Client: My target is a Pseudoalteromonas lysozyme inhibitor LprI N-terminal domain-containing protein, or possibly one domain of it: MKKVDNQRAQTLAEEALKLMQEAKVLQQQAQCQAARILGYQQQSDGLAFKYLAATAEHGEHSQQACDAKQAWLHSRKSVQARYPKFHGK

My starting binder is this nanobody: EVQLVESGGGLVQPGGSLRLSCAASGFIFPLYDFSWVRQAPGKGLEWIGRITLLGSTKYNPSLQSLVTISRDNSKNTLYLQMNSLRAEDTATYYCARADPIDDELDFWGQGTTVTVSS

Modelled complex:
Amino acid sequence: MKKVDNQRAQTLAEEALKLMQEAKVLQQQAQCQAARILGYQQQSDGLAFKYLAATAEHGEHSQQACDAKQAWLHSRKSVQARYPKFHGK
Amino acid sequence: EVQLVESGGGLVQPGGSLRLSCAASGFIFPLYDFSWVRQAPGKGLEWIGRITLLGSTKYNPSLQSLVTISRDNSKNTLYLQMNSLRAEDTATYYCARADPIDDELDFWGQGTTVTVSS
């Protein structure tokens, strides 16, 4: 009775540890996503507005709009490199 | 918190029209591209079309004559107009926000269900 109870308890403990590790990974992914969203707001969205302004003033295919788009997408890619996206398996 | 909430689904007769709405919050709506995607019961996801931050649209060729995507940046709202609806258009319809780097759909709404039945 005690021997069977100890094996069941060890199995449950191993399963609980695995679930805790999976939950920690999900929490880290959610924290990274939140940081990425904030990074966009702080570092990239202003450049997106500059791109929109350049398209309205000079046209979408103007050099000014193209340069603004490049600066915007570069800054967004930098935020993504710092706080990477996670893809499910 | 990024949120997308679809509405306007329901029961409609064949040949009818329906406009779905997608209300967005928690991000600066005018800076993003969006897609509409649907899933018929027991089927996979089917891409309907997209609209860019500049208002340019692209559609699934099989649906192009039946759908129109538009946006109202002042209301933070995305729309899907559907016409000449058929039974095969019965599905759950989702709006999704697209990443401007790779067009990956990173946030999805809960969906609104459209049933086309006589």

What does the site look like?

Consultant: It is mostly helical. Numbering each chain sequentially, the binder's CDR1 lies against target Asp45, Ala48 and Phe49, and CDR2 against target Tyr51, Leu52, Thr55, Glu60 and Trp72. CDR3 covers target Trp72, Leu73 and Arg76, and offers acidic side chains to target Arg76 and Lys85. All structures and binding outcomes here are computed, not measured.

Client: For the first step, does P100E make a better or a worse binder?

Consultant: A worse one, by prediction. Pro100 in CDR3 rests on target Trp72 and Arg76, while the glutamate variant has no reliable pose. A compact ring probably suits this surface better than a flexible acid. The start remains the running best.

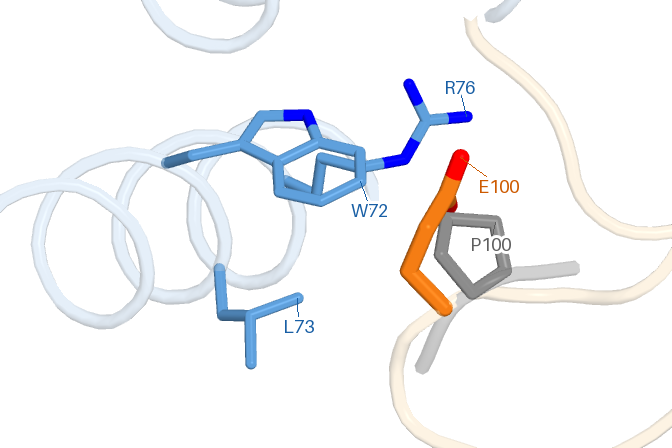
P100E beside target Trp72, Leu73 and Arg76, with the old side chain gray, the new one orange and target residues blue. The close-ups each come from a single predicted structure, whose polar contacts are dashed; the description keeps to bonds found in a majority of the models.

Client: Is binding gained or reduced with L31I and L105M?

Consultant: Gained, in the model, making this the running best. Binder Ile31 touches target Asp45, Ala48 and Phe49, as leucine does, and neither side chain at binder position 105 makes lasting contact. The contacts don't reveal which substitution helps.

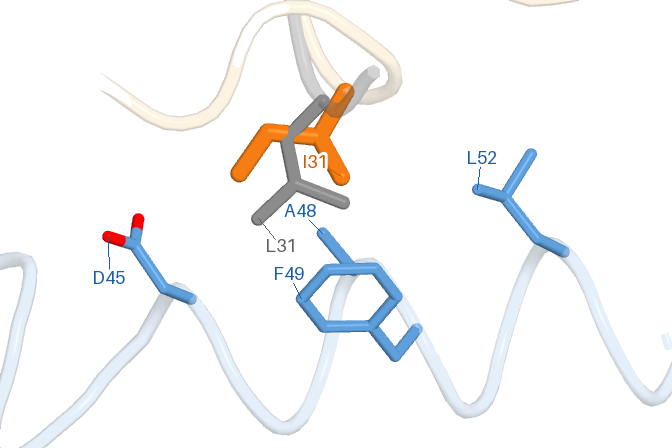
L31I beside target Asp45, Ala48, Phe49 and Leu52.

Client: True or false: the D102E variant and the running best bind about equally?

Consultant: False; it is predicted to bind worse. The longer acid keeps the salt bridge to target Lys85 and reaches target Arg36 and Gln80. However, binder Asp99 loses its bridge to that lysine, and binder Glu104 its hydrogen bond to target His87, which may outweigh the gains.

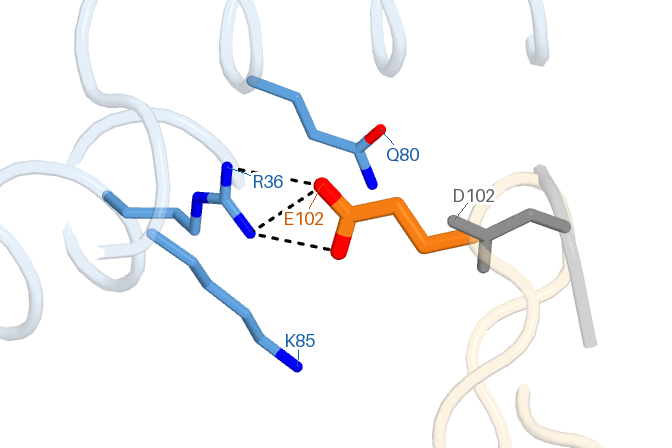
D102E with target Arg36, Gln80 and Lys85.

Client: What would you expect I31L with E104D to do to binding?

Consultant: Probably weaken it greatly. In the running best, Ile31 sits on the target's Phe49 patch and Glu104 engages target Lys85 and His87. The variant cannot be placed with confidence, and this step cannot separate the substitutions.

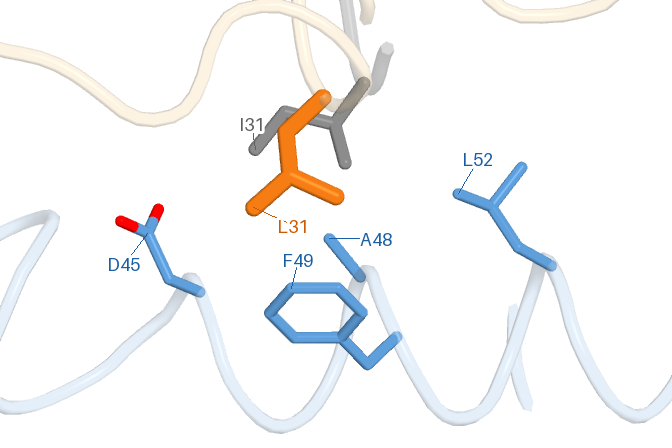
I31L near target Asp45, Ala48, Phe49 and Leu52.

Client: Does I28A do anything to binding at all?

Consultant: Yes, it strengthens predicted binding and is carried forward. This CDR1 position gives up target Asp45 but keeps target Phe49, which binder Pro30 now touches too. The smaller side chain may let the loop settle against the ring.

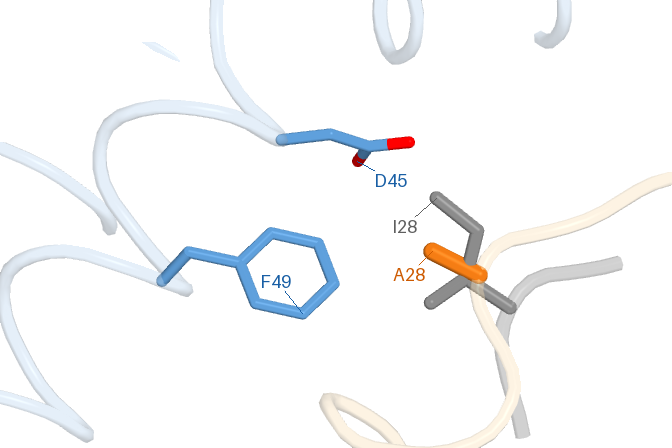
I28A beside target Asp45 and Phe49.

Client: Does L54F favour binding or disfavour it?

Consultant: The model strongly disfavours it. Leu54 in CDR2 lies against target Thr55 and Glu60, whereas phenylalanine leaves the pose uncertain. The ring may be too bulky there.

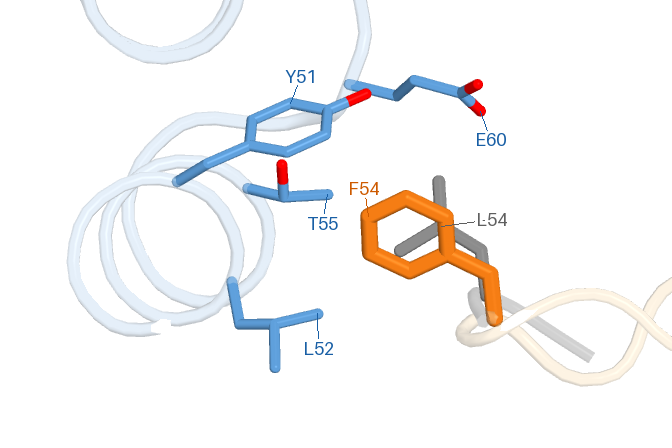
L54F with target Tyr51, Leu52, Thr55 and Glu60.

Client: Would Y32K with P100S give a better or a worse binder?

Consultant: A far worse one, as computed. Binder Tyr32 leans on and hydrogen-bonds to target Arg76, and binder Pro100 covers target Trp72, Leu73 and Arg76. No dependable pose emerges for the variant; lysine might repel the arginine, and serine might loosen the loop.

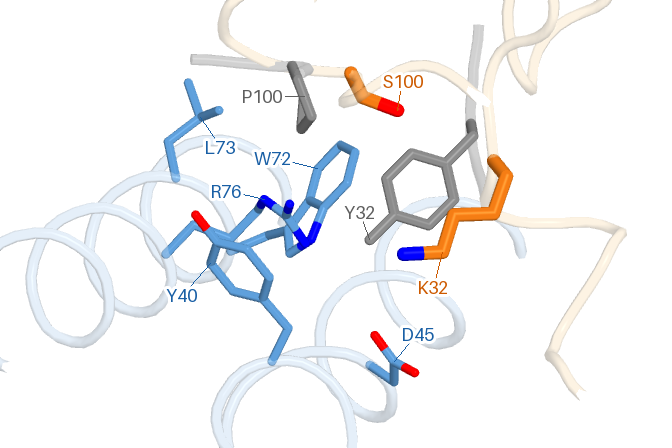
Y32K and P100S among target Tyr40, Asp45, Trp72, Leu73 and Arg76.

Client: Is binding gained or reduced with P100E on the current running best?

Consultant: Reduced, the prediction says. Glutamate retains target Trp72 but lacks proline's contacts with target Leu73 and Arg76. An acid near the arginine apparently cannot replace that packing.

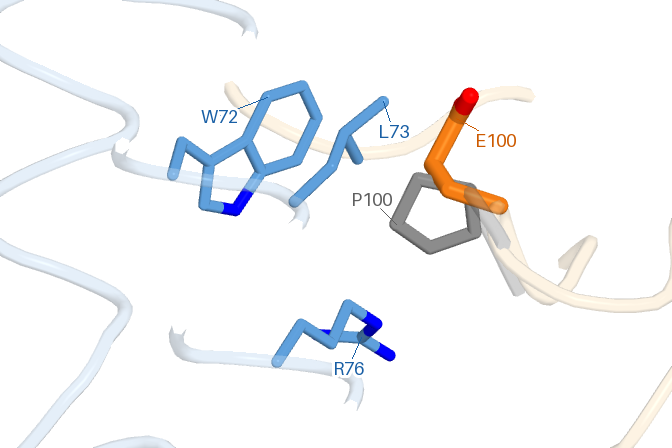
P100E against target Trp72, Leu73 and Arg76.

Client: Suppose I claim A98V leaves binding about the same. True or false?

Consultant: False; modelled binding improves, and this becomes the running best. Neither alanine nor valine at this CDR3 position steadily touches the target, so contacts don't explain it. Valine may support the loop's shape.

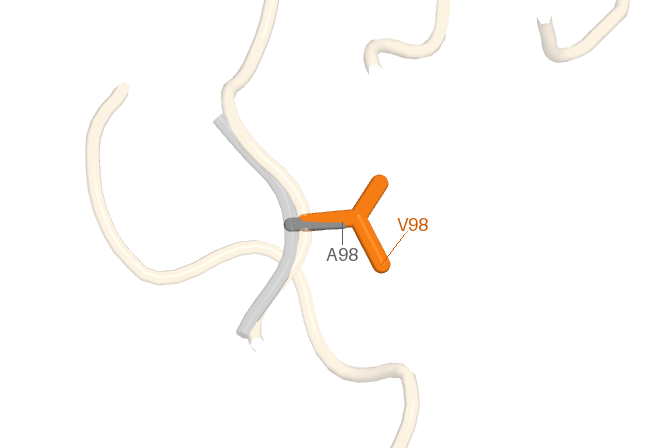
A98V, with no target residue close enough to draw.

Client: What should I expect from Y32F with P100A?

Consultant: Much weaker predicted binding. Lacking the hydroxyl, binder Phe32 loses the hydrogen bond and only grazes target Arg76. Of proline's partners, binder Ala100 keeps just target Trp72, and binder Asp99 loses its hydrogen bond to target Gln80. Either substitution could be responsible.

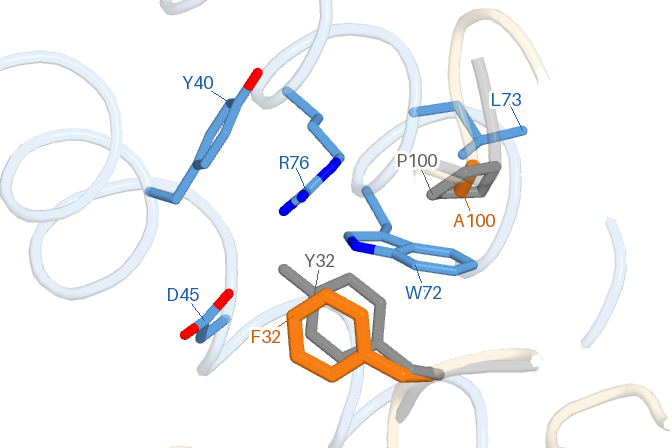
Y32F and P100A among target Tyr40, Asp45, Trp72, Leu73 and Arg76.

Client: Does I31L alone do anything?

Consultant: Yes, it sharply weakens computed binding. Leucine still meets target Asp45, Ala48 and Phe49, but binder Pro30 comes off that phenylalanine. Isoleucine's branching near the backbone may shape CDR1 better, which suggests L31I contributes to the earlier paired gain.

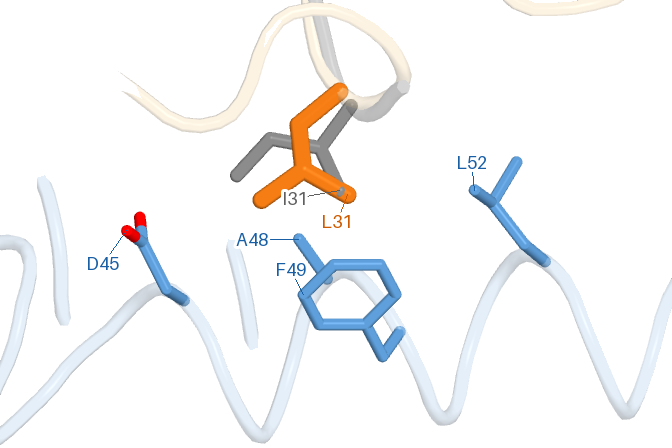
I31L against target Asp45, Ala48, Phe49 and Leu52.

Client: Is I31K favourable or unfavourable for binding?

Consultant: Very unfavourable, by prediction. Isoleucine's fit on the same patch gives way to an unreliable pose. Although target Asp45 offers an opposite charge, the patch seems to need nonpolar packing.

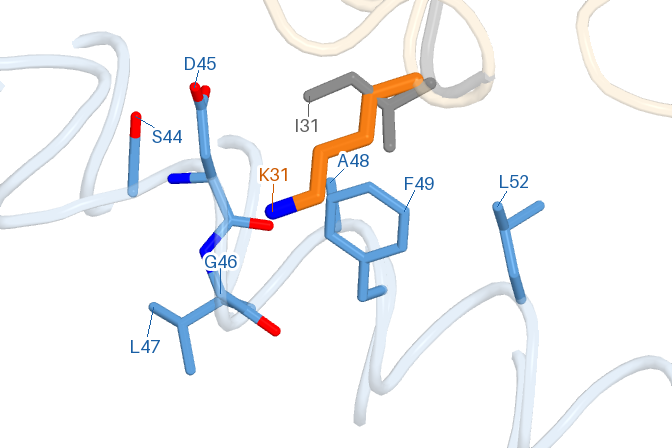
I31K laid onto the earlier design's pose, near target Asp45, Ala48, Phe49 and Leu52.

Client: Does Y32W turn this into a better or a worse binder?

Consultant: A far worse one, in the model. Tryptophan hardly reaches target Arg76, losing tyrosine's hydrogen bond, and binder Pro100 parts from target Leu73 and Arg76. The larger ring seems to disturb neighbouring packing.

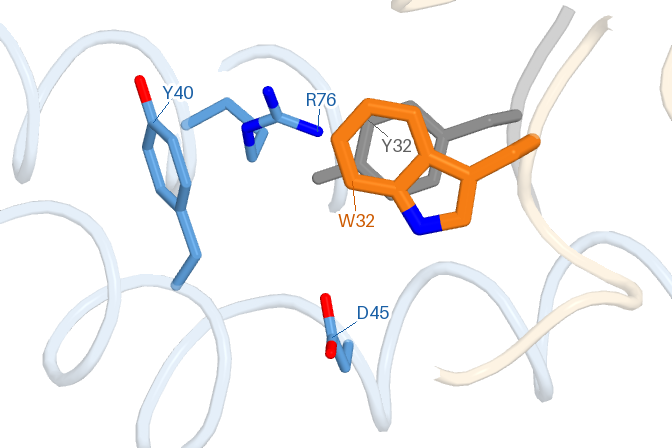
Y32W with target Tyr40, Asp45 and Arg76.

Client: Do G26A and P100N together raise or reduce binding?

Consultant: They are expected to reduce it greatly. Binder position 26 loses a faint touch on target Gln41, while binder Asn100 holds target Trp72 without proline's other partners. That echoes P100E, though G26A may contribute.

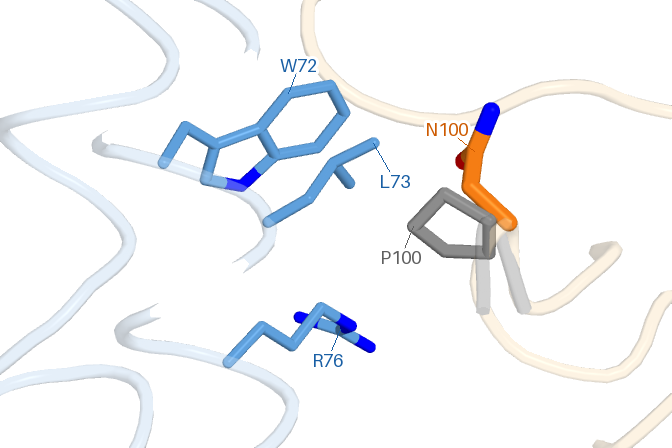
P100N beside target Trp72, Leu73 and Arg76.

Client: True or false: L54N with D102W binds about as well as the running best?

Consultant: False; predicted binding is worse. Binder Asn54 trades leucine's packing for hydrogen bonds to target Tyr51 and Glu60. Binder Trp102 hydrogen-bonds to target Gln80, but target Lys85 loses its salt bridges to binder positions 99 and 102. The new bonds apparently don't compensate.

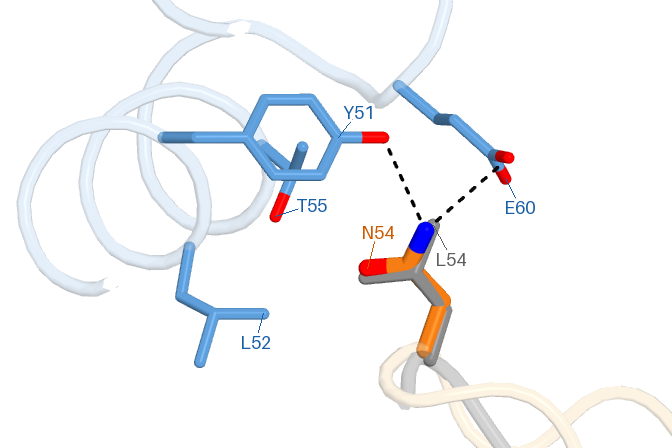
L54N with target Tyr51, Leu52, Thr55 and Glu60.

Client: What would you expect P30L with Y32Q to do to binding?

Consultant: Probably weaken it. Binder Leu30 keeps target Phe49 and adds target Leu52, but binder Gln32 lacks tyrosine's hold on target Arg76, and binder Phe107 leaves target Gln33 and Ile37. Losing tyrosine is a plausible cause, though this step doesn't isolate it.

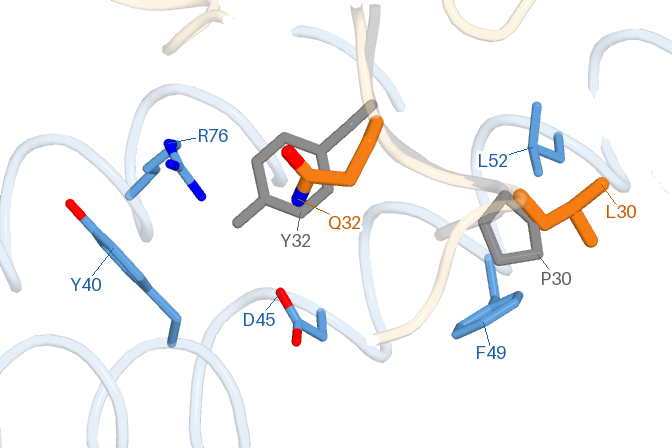
P30L and Y32Q among target Tyr40, Asp45, Phe49, Leu52 and Arg76.

Client: Which design comes out best overall?

Consultant: The one carrying I28A, L31I, A98V and L105M. It has a confidently modelled interface and is predicted to bind far better than the start: EVQLVESGGGLVQPGGSLRLSCAASGFAFPIYDFSWVRQAPGKGLEWIGRITLLGSTKYNPSLQSLVTISRDNSKNTLYLQMNSLRAEDTATYYCARVDPIDDEMDFWGQGTTVTVSS

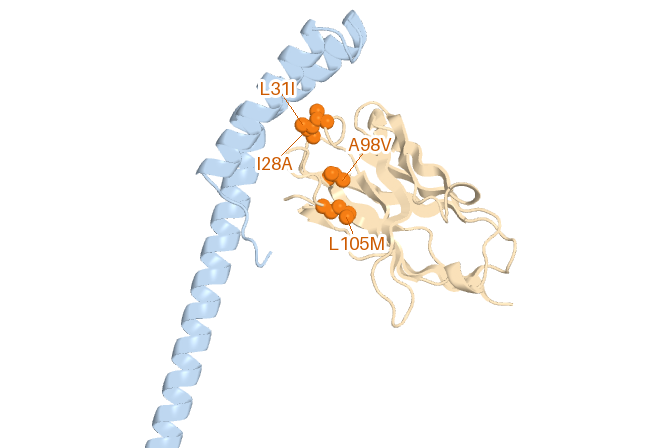
The final complex, with the target pale blue, the binder pale orange and side chains differing from the start as orange spheres.

Client: So what does this target want from a binder?

Consultant: Around target Phe49, the predictions favour a small Ala28 and a branched, nonpolar Ile31 on the binder, alongside its Pro30. Around target Trp72, Leu73 and Arg76, they favour the ring and hydroxyl of binder Tyr32 and the compact ring of binder Pro100. The binder's Leu53, Leu54, Ile101 and Phe107 supply further packing, while its short acids Asp99, Asp102 and Asp106 pair with target Arg76 or Lys85. Binder Val98 seems to help indirectly; its Met105 is never assessed alone.

The predictions argue against leucine or lysine at binder position 31, tryptophan at 32, phenylalanine at 54, and glutamate at 100 or 102. They also caution against adding contacts at the expense of existing packing and salt bridges.